Target, guanylate cyclase domain-containing protein: MNVNDGTIDAVYELVVGVDVRKSSAYDDRGKVRMRRQLYTVLNRAFGLAGVPATAVHQEDRGDGVLATIASSVPPSRIVGVWLTEVHEQLRQENENAELPLGLRIGLHVGPVTHDAKGVSGHAVDLACRLTDADAGRHLLERERADLVVVVSDSLYREVVRHGGRFVDPGHYAPARLALKDDEVPAWLRLPGRPRPEALTPAAPAAPGGPDRPDAPEDPPAPIPGPVAPPVAPGGISFGEIQVDGDLSVNQGNTYRAPVHIGRTVKGGHRA

Starting nanobody (both chains are numbered sequentially): QVQLQESGGGLVQAGGSLRLSCAASGNTFGINNMGWYRQAPGKEREFVAAIFVFDITEYADSVKGRFTISRDNAKNTVYLQMNSLKPEDTAVYYCASGADRYWGQGTQVTVSS

This is the structural model for those sequences.
């Protein structure tokens, strides 16, 4: 089936926003190395999670990446195995690094339009705003972590809350994020770490704070209590790959997960 | 508008080789990951191989070790070198990209015993 650029229909996709911590600290040669590291981390993780490269659209944003993932890939694979692998690949890249790569990742599922200029739509805007949220920046710094994940409320409710392989709702903390003229619920996680402590508004930054992109006012009051039901202890599936022994890390990205990738590509794009 | 055009299919004896090409044309902004699927008569389309930017590759188990995917970024073209072909490899091979939004028309590969 041919897709005609003159027909611009929105399709529900998972949107992945990725920003690099303190990208202004890299000089020109450092930015080249940083971008290679960034793509290596993300794409090795896609490979290890059994996500075919054709299902991943990526746009370079200089200091980050914007990606969309075809609807044939279950979002649970991204919030589960893929995030686990991003954390592991990032840890490996940062071993003995002079300037460790730090990432903020925003995730949302919604309608996405693809055209000659790239991807657009309100789902893209929301994912980018989640990626840029001050709460995520503060957690990354406060916890001295290299990876923080911000998930939209809808993605949490529809996918994360149900748990699954490498998906543990108990590792997410609810938050209300100030996004320009609005306040939206979202969920934050530090892969490899327990559930973040309550997201208390950071003490006001020193007046004349650095040239950060527009940090909004103080976040809302600390989380007023669980927004989602508590996660049952027995539902914790953390850090372990439980495919029938097939999934492995490989320099050539050789995969042993044919069930999820070798399956028929479903959806309305059949020839 | 992005178009993908496959070439290089044909009839070959078991044990033989073919090289498929997929050229991307039109507005190629954002097309950086490409790959191959195949569909045999009466079967569902299945993943074969794909390549990410910076040449990270993926292969279905059934073709690993026999097929090699590569790319030429200057030509916006991806290649599938298929060696040690088997009758089970007989299918229409499709190129895909752009979060599976863009597909070629397909090229027939027939492997005779």
């Amino acid at each position: 089936m041919n897709v005609n650029d003159g027909t611009i229909d929105a399709v529900y996709e998972l949107v992945v926003g990725v920003d690099v911590r303190k990208s202004s600290a890299y000089d020109d040669r450092g930015k080249v190395r940083m971008r290679r590291q960034l793509y290596t981390v993300l794409n090795r993780a896609f490979g290890l999670a059994g996500v075919p490269a054709t299902a991943v659209h990526q746009e370079d944003r200089g200091d980050g990446v914007l990606a969309t993932i075809a609807s044939s890939v279950p979002p649970s694979r991204i919030v589960g195995v893929w995030l686990t692998e991003v954390h592991e690949q990032l840890r490996q890249e940062n071993e003995n690094a002079e300037l460790p790569l730090g990432l903020r990742i925003g995730l949302h599922v919604g309608p996405v339009t693809h055209d000659a200029k790239g991807v657009s739509g309100h789902a893209v805007d929301l994912a980018c705003r989640l990626t840029d949220a001050d709460a995520g920046r503060h957690l990354l710094e406060r916890e001295r972590a290299d990876l923080v994940v911000v998930v939209s409320d809808s993605l949490y409710r529809e996918v994360v809350r149900h748990g699954g392989r490498f998906v543990d709702p108990g590792h997410y903390a609810p938050a209300r994020l100030a996004l320009k003229d609005d306040e939206v619920p979202a969920w934050l996680r530090l892969p490899g770490r327990p559930r973040p402590e309550a997201l208390t508004p950071a003490a006001p930054a020193a007046p004349g704070g650095p040239d950060r992109p527009d940090a909004p006012e103080d976040p809302p009051a600390p989380i007023p209590g669980p927004v989602a039901p508590p996660v049952a202890p027995g539902g914790i599936s953390f850090g372990e790959i439980q495919v029938d022994g097939d999934l492995s890390v490989n320099q050539g990205n050789t995969y042993r997960a044919p069930v999820h990738i070798g399956r028929t590509v479903k959806g309305g794009h059949r020839a | 508008q992005v178009q993908l055009q496959e070439s290089g299919g044909g009839l070959v004896q078991a044990g033989g080789s073919l090289r498929l090409s997929c050229a991307a044309s039109g507005n190629t902004f954002g097309i950086n990951n490409m790959g191959w699927y195949r569909q045999a008569p009466g079967k569902e389309r299945e993943f074969v191989a794909a390549i990410f930017v910076f040449d990270i590759t993926e292969y279905a188990d059934s073709v690993k070790g026999r097929f090699t995917i590569s790319r030429d970024n200057a030509k916006n073209t991806v290649y599938l070198q298929m060696n040690s072909l088997k009758p089970e490899d007989t299918a229409v091979y499709y190129c895909a990209s752009g979060a599976d939004r863009y597909w070629g028309q397909g090229t027939q590969v027939t492997v005779s015993s």

All structures and outcomes described here came from computation, and no affinity was measured.

## Design 1: F29L+I56L+A99I

The combination F29L+I56L+A99I was expected to hurt badly relative to the starting nanobody, which remained the reference. In that reference, Phe29 of CDR1 lay against the target's Glu59, Lys117 and Gly118, and Ile56 of CDR2 met target Asn43. Ala99 of CDR3 touched target Ala70 and formed a main-chain hydrogen bond with target Thr54. The variant could not be placed reliably on the target. A branched isoleucine may have been too bulky so close to that bond, but any of the three changes could have been responsible.

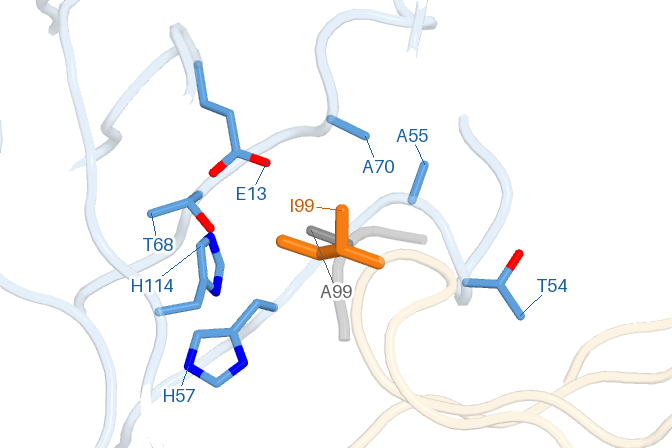
The A99I change near target Thr54, Ala55 and Ala70, with the old side chain in gray, the new one in orange and target residues in blue. Each close-up shows one of several predicted models, with close polar atoms joined by dashes; some don't hold up in repeat predictions, and the text doesn't count them.

## Design 2: D100L

With D100L in CDR3, computed binding went up. Asp100 had rested against the target's Thr54 and Ala55, hydrogen-bonding to Thr54 through both main chain and side chain. Leucine kept the main-chain bond and these neighbours, and also reached target Ala70 and Phe238. The nanobody settled differently, losing a bond from its Gly30 backbone to target His57.

Burying a carboxylate means stripping away its water, so in these largely nonpolar surroundings leucine's added contact probably outweighed the lost hydrogen bonds. This design became the reference.

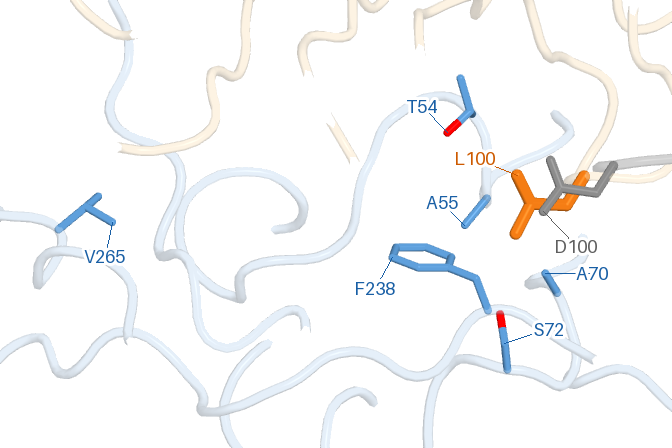
The D100L change among target Thr54, Ala55, Ala70 and Phe238.

## Design 3: G98L

Predicted affinity was far lower after G98L, also in CDR3. Gly98 had only grazed the target's Thr54, His57 and His114, and the leucine variant gave no dependable model of the complex. Glycine takes little room and allows backbone angles that other residues resist. Either property could have mattered directly before the nanobody's residues 99 and 100, whose main chain bonded to target Thr54. Gly98 was retained.

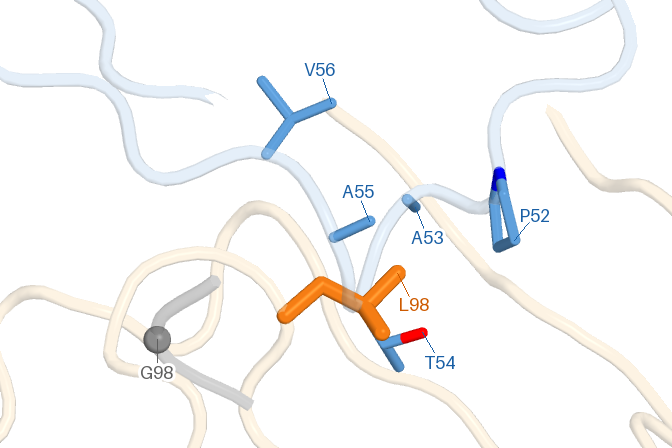
The G98L variant laid onto the earlier design's pose, beside target Pro52 to Val56.

## Design 4: A50V

A50V, in CDR2, sent computed binding sharply down and was discarded. The methyl group of the nanobody's Ala50 had sat against target Ala53, whereas with valine no convincing bound arrangement emerged. Valine adds only two methyl groups, but it branches right next to the backbone. The likely explanation was a close fit with no room to spare.

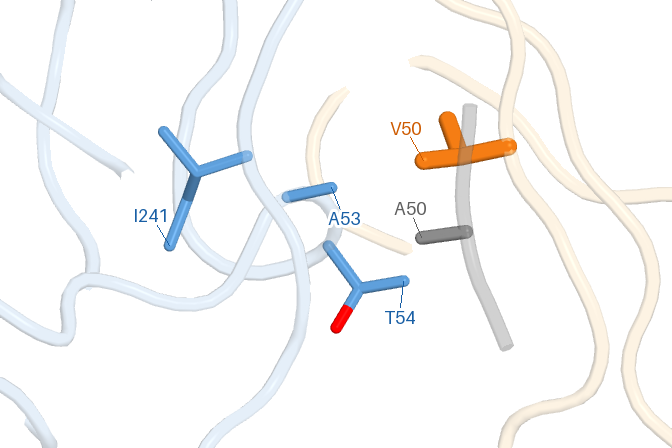
The A50V change with target Ala53, Thr54 and Ile241.

## Design 5: F29K+I56L+G98R

F29K+I56L+G98R was expected to hurt severely, and the reference stood. There, the nanobody's Phe29 touched target Lys117, its Ile56 lay along target Asn43 and Arg44, and its Gly98 made only glancing contact. The variant's position on the target was too uncertain to interpret. The result agreed with the need for glycine suggested by G98L, but I56L had also appeared in design 1, so the cause stayed open.

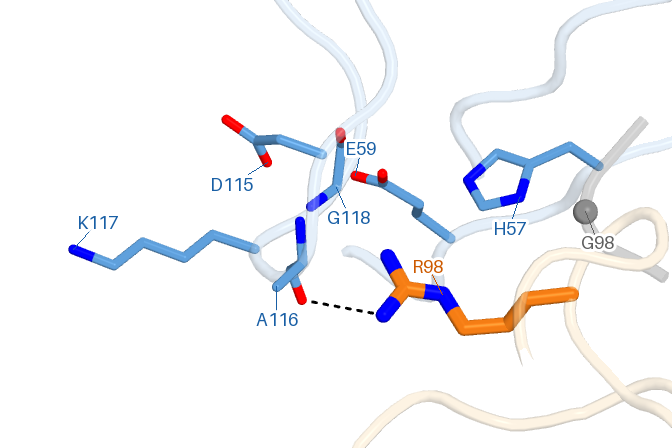
The G98R change with target His57, Glu59 and Asp115 to Gly118.

## Design 6: N27Y+F52L+F54W

Predicted affinity was much lower for N27Y+F52L+F54W, and none of these changes was kept. In CDR1, Tyr27 only brushed target Ala116, against which Asn27 had rested. In CDR2, Leu52 still met the target's Asn43 and Ala53 but lost Phe46 and Val56, both reached by phenylalanine. Trp54 added target Arg35 to the existing contacts with Arg36 and Tyr39.

The nanobody moved, gaining hydrogen bonds from its Thr28 to target Ala116 while its Ala50, Ile56 and Glu58 lost contacts. A loosened CDR2 was a plausible cause, though no single change could be blamed.

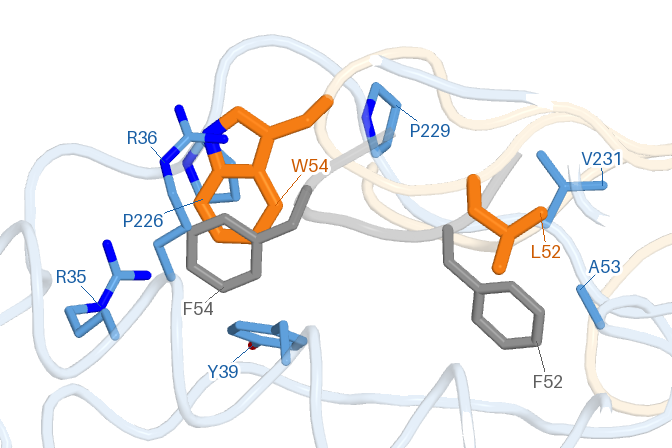
The F52L and F54W changes with target Arg35, Arg36, Tyr39 and Ala53.

## Design 7: F52T

On its own, F52T lowered computed binding. The ring of the nanobody's Phe52 had spanned the target's Asn43, Phe46, Ala53 and Val56, while threonine merely skimmed Asn43 and Ala53. The nanobody repositioned and gained framework contacts with target Ile236 and Ser237, but its Phe29, Ala50 and Val53 lost contacts. As with leucine, the smaller side chain apparently could not cover this mostly hydrophobic patch. Phe52 stayed.

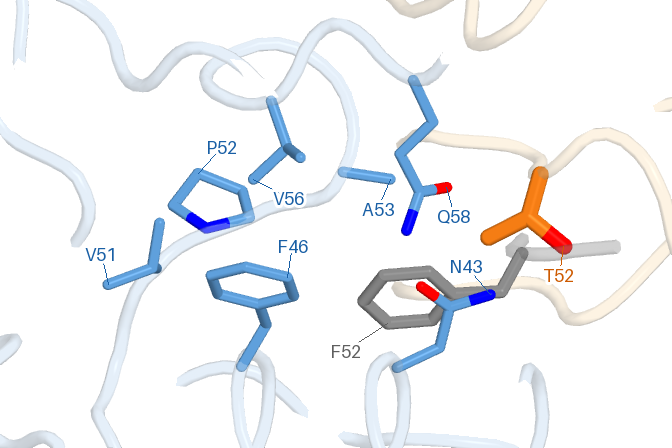
The F52T change facing target Asn43, Phe46, Ala53 and Val56.

## Design 8: F29R+G30Y+E58Q

F29R+G30Y+E58Q was expected to help, and all three changes entered the reference. In a somewhat altered binding position, Arg29 had no consistent partner, whereas Phe29 had touched target Lys117. Tyr30 lay against the target's His57, Glu59 and Gly118, where glycine had hardly reached His57. In CDR2, Gln58 preserved glutamate's contact with target Pro52 and its hydrogen bond to the backbone of target Ala53, and added a bond to the backbone of target Val51.

Tyrosine offered more surface, and an amide can donate hydrogen bonds as a carboxylate cannot. Either might have contributed, but this design did not separate them.

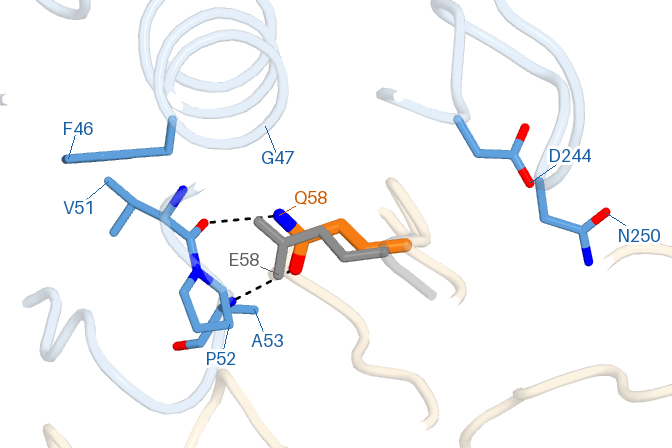
The E58Q change beside target Val51, Pro52 and Ala53.

## Design 9: F54N

Predicted affinity was higher with F54N in CDR2. Phenylalanine had leaned on the target's Arg36 and Tyr39. Asparagine stayed against Tyr39, hydrogen-bonded to its backbone, and also touched and bonded to target Asn43. This stretch of helix offered polar partners, which a small amide probably used better than an aromatic ring could.

The nanobody also adjusted elsewhere. Its Tyr30 left target Glu59 for His114 and the backbone of Asp115, its Arg29 met target Lys117, and its Phe52 lost target Val56. The gain therefore need not have been purely local. F54N was carried into the reference.

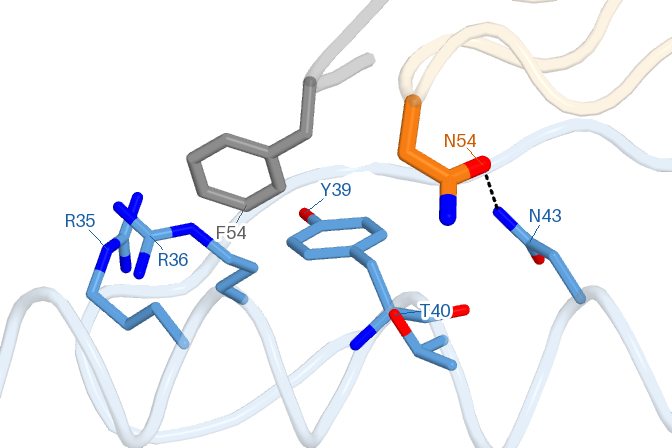
The F54N change with target Arg36, Tyr39 and Asn43.

## Design 10: R101K

R101K in CDR3 left computed binding about the same. Arg101 had formed a salt bridge with target Glu13, hydrogen-bonded to target His114 and the Val112 backbone, and touched Val11 and His114. Lysine kept only the contact with His114, which gained a hydrogen bond from the nanobody's Tyr30. The contacts did not readily explain why so much could be lost at so little cost. With no gain, the reference kept arginine.

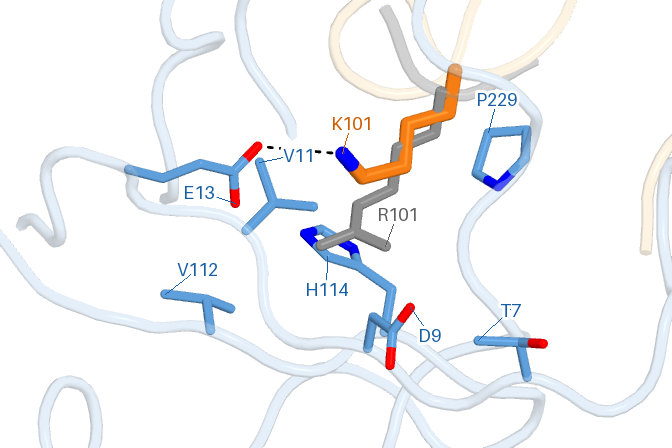
The R101K change near target Val11, Glu13, Val112 and His114.

## Design 11: Q58E

Restoring the nanobody's original glutamate through Q58E was expected neither to help nor to hurt. Glu58 retained contact with target Pro52 and the bond to the Ala53 backbone, gave up target Val51 and Ile241, and touched target Gly47. As the nanobody shifted, its framework also lost contacts with target Ser237, Phe238 and Ile241. Glutamine remained in the reference, although its extra hydrogen bond seemed to be worth little in this background.

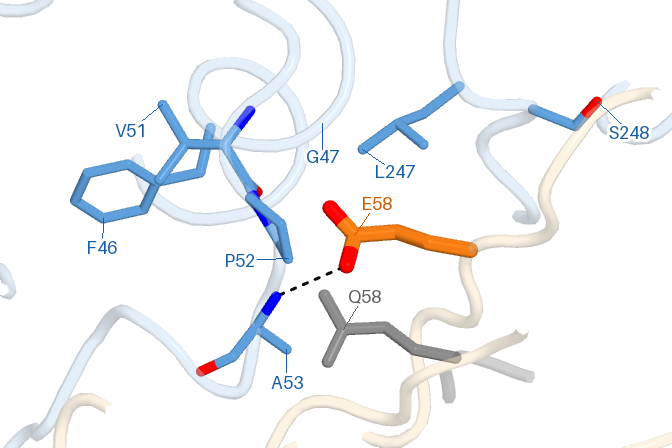
The Q58E change with target Gly47, Val51, Pro52 and Ala53.

## Design 12: R29S

Predicted affinity was essentially unchanged by R29S, which was not adopted. The nanobody's Arg29 had lain against target Lys117 and Gly118, while serine found no lasting partner. With the accompanying movement, the nanobody's Tyr30 lost its bond to the target Gly118 backbone, and its Asp61 parted from target Glu240. Arginine beside a lysine is a poor charge match, which may be why its contacts were dispensable.

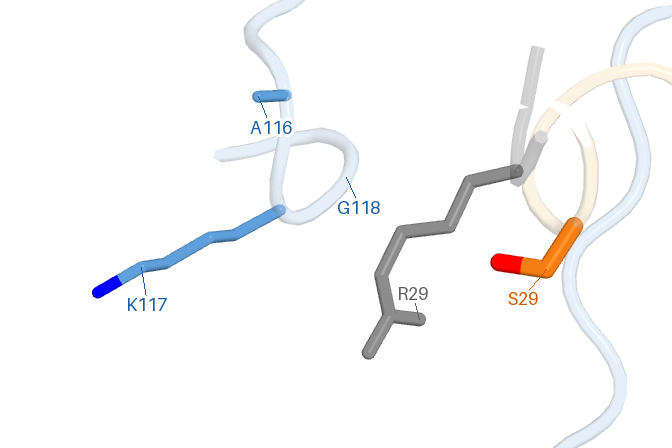
The R29S change beside target Ala116, Lys117 and Gly118.

## Design 13: T57K

Computed binding held level with T57K in CDR2. Thr57 had made a main-chain hydrogen bond with target Asp244. Lysine lost this bond, formed no salt bridge with the aspartate and only brushed target Gln242. Elsewhere, the nanobody's Phe52 regained target Val56 and its CDR1 traded contacts, so gains and losses may have balanced. The reference kept threonine.

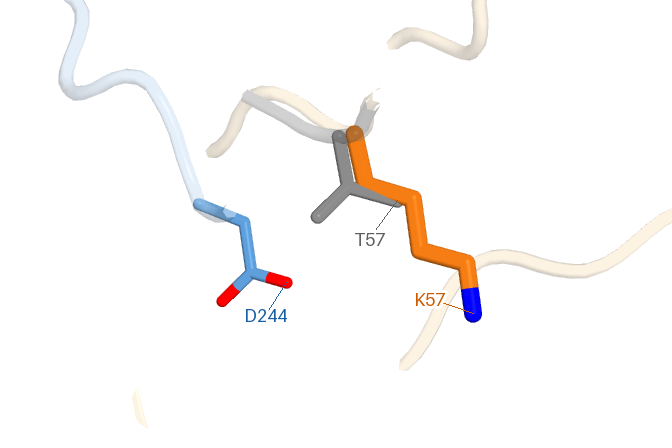
The T57K change next to target Asp244.

## Design 14: R29Q+Y30D+Y102H

For R29Q+Y30D+Y102H, predicted affinity was similar to that of the reference, which was retained. Gln29 touched target Glu59 instead of Lys117 and Gly118. Asp30 replaced tyrosine's broad contact with the target's His57, His114, Asp115 and Gly118 with a hydrogen bond to His57. In CDR3, His102 made no regular contact, where Tyr102 had made very little.

The nanobody moved, and its Arg101 also bonded to target His57, while its Asn27 and Asp61 lost bonds. These polar gains may have compensated. Tyr30 was thus not essential in this combination, and the source of the gain in design 8 remained unresolved.

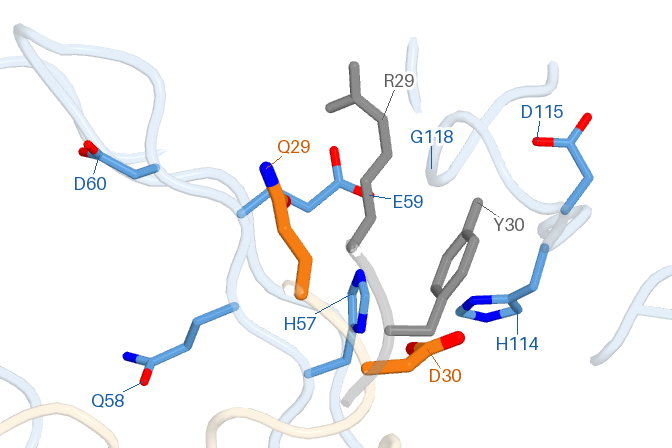
The R29Q and Y30D changes with target His57, Glu59, His114, Asp115 and Gly118.

## Design 15: R29I+N33K+I56F

Computed binding went down steeply with R29I+N33K+I56F, and the changes were dropped. Ile29 made only faint contacts, mainly around target Asp115 to Gly118. Lys33 in CDR1 reproduced asparagine's contact with target Ala53 and its hydrogen bonds to the target's Val56 backbone and Gln58. Phe56 left the target's Asn43 and Arg44, where isoleucine had rested, for Asp244, Gly245 and Leu247.

In the rearranged complex, the nanobody's Ala50 lost target Ala53 and its Phe52 lost target Asn43. Bulkier residues at 33 or 56 may have displaced CDR2, but neither was tested alone.

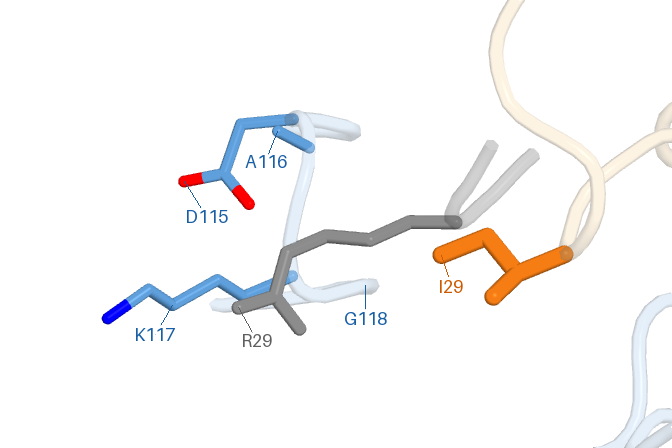
The R29I change near target Asp115, Ala116, Lys117 and Gly118.

## The final reference

Design 9, carrying F29R+G30Y+F54N+E58Q+D100L, was the best overall, with a confidently modelled interface and a predicted affinity far higher than that of the starting nanobody.

Final sequence: QVQLQESGGGLVQAGGSLRLSCAASGNTRYINNMGWYRQAPGKEREFVAAIFVNDITQYADSVKGRFTISRDNAKNTVYLQMNSLKPEDTAVYYCASGALRYWGQGTQVTVSS

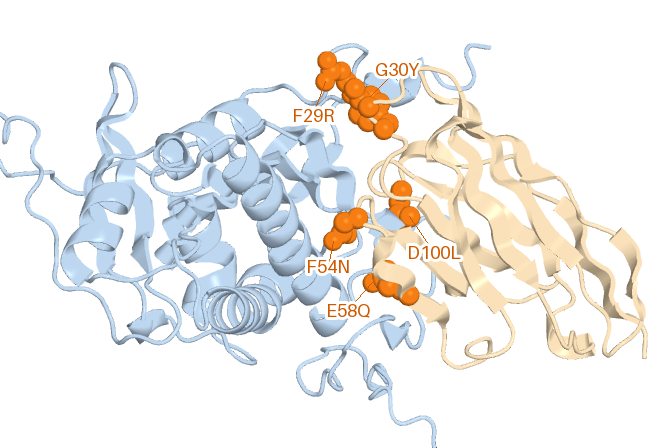
The whole final complex, with the target in pale blue, the nanobody in pale orange and the side chains that differ from the start as orange spheres.

## What the predictions favored

The modelled interface centred on target Pro52 to Gln58 and the neighbouring helix bearing Tyr39 and Asn43. Here the predictions favored a nanobody with hydrophobic leucine at 100, a large aromatic ring at 52, a small polar amide at 54, alanine at 50 and glycine at 98. Its Asn33, its Tyr37 and the main chain of its residues 99 and 100 supplied central hydrogen bonds. Its framework and CDR2 also made main-chain bonds along target Ser237 to Asp244, although some of these were lost at no evident cost.

The nanobody's positions 29, 57, 58 and 101 each tolerated another polar or charged residue, and positions 30 and 102 did so in combination. The predictions argued against added bulk at 50 or 98 and against shrinking Phe52. Asn27, Asn33, Ile56 and Ala99 were changed only in combinations with much lower predicted affinity, so keeping them was the cautious choice, though their individual importance was not established.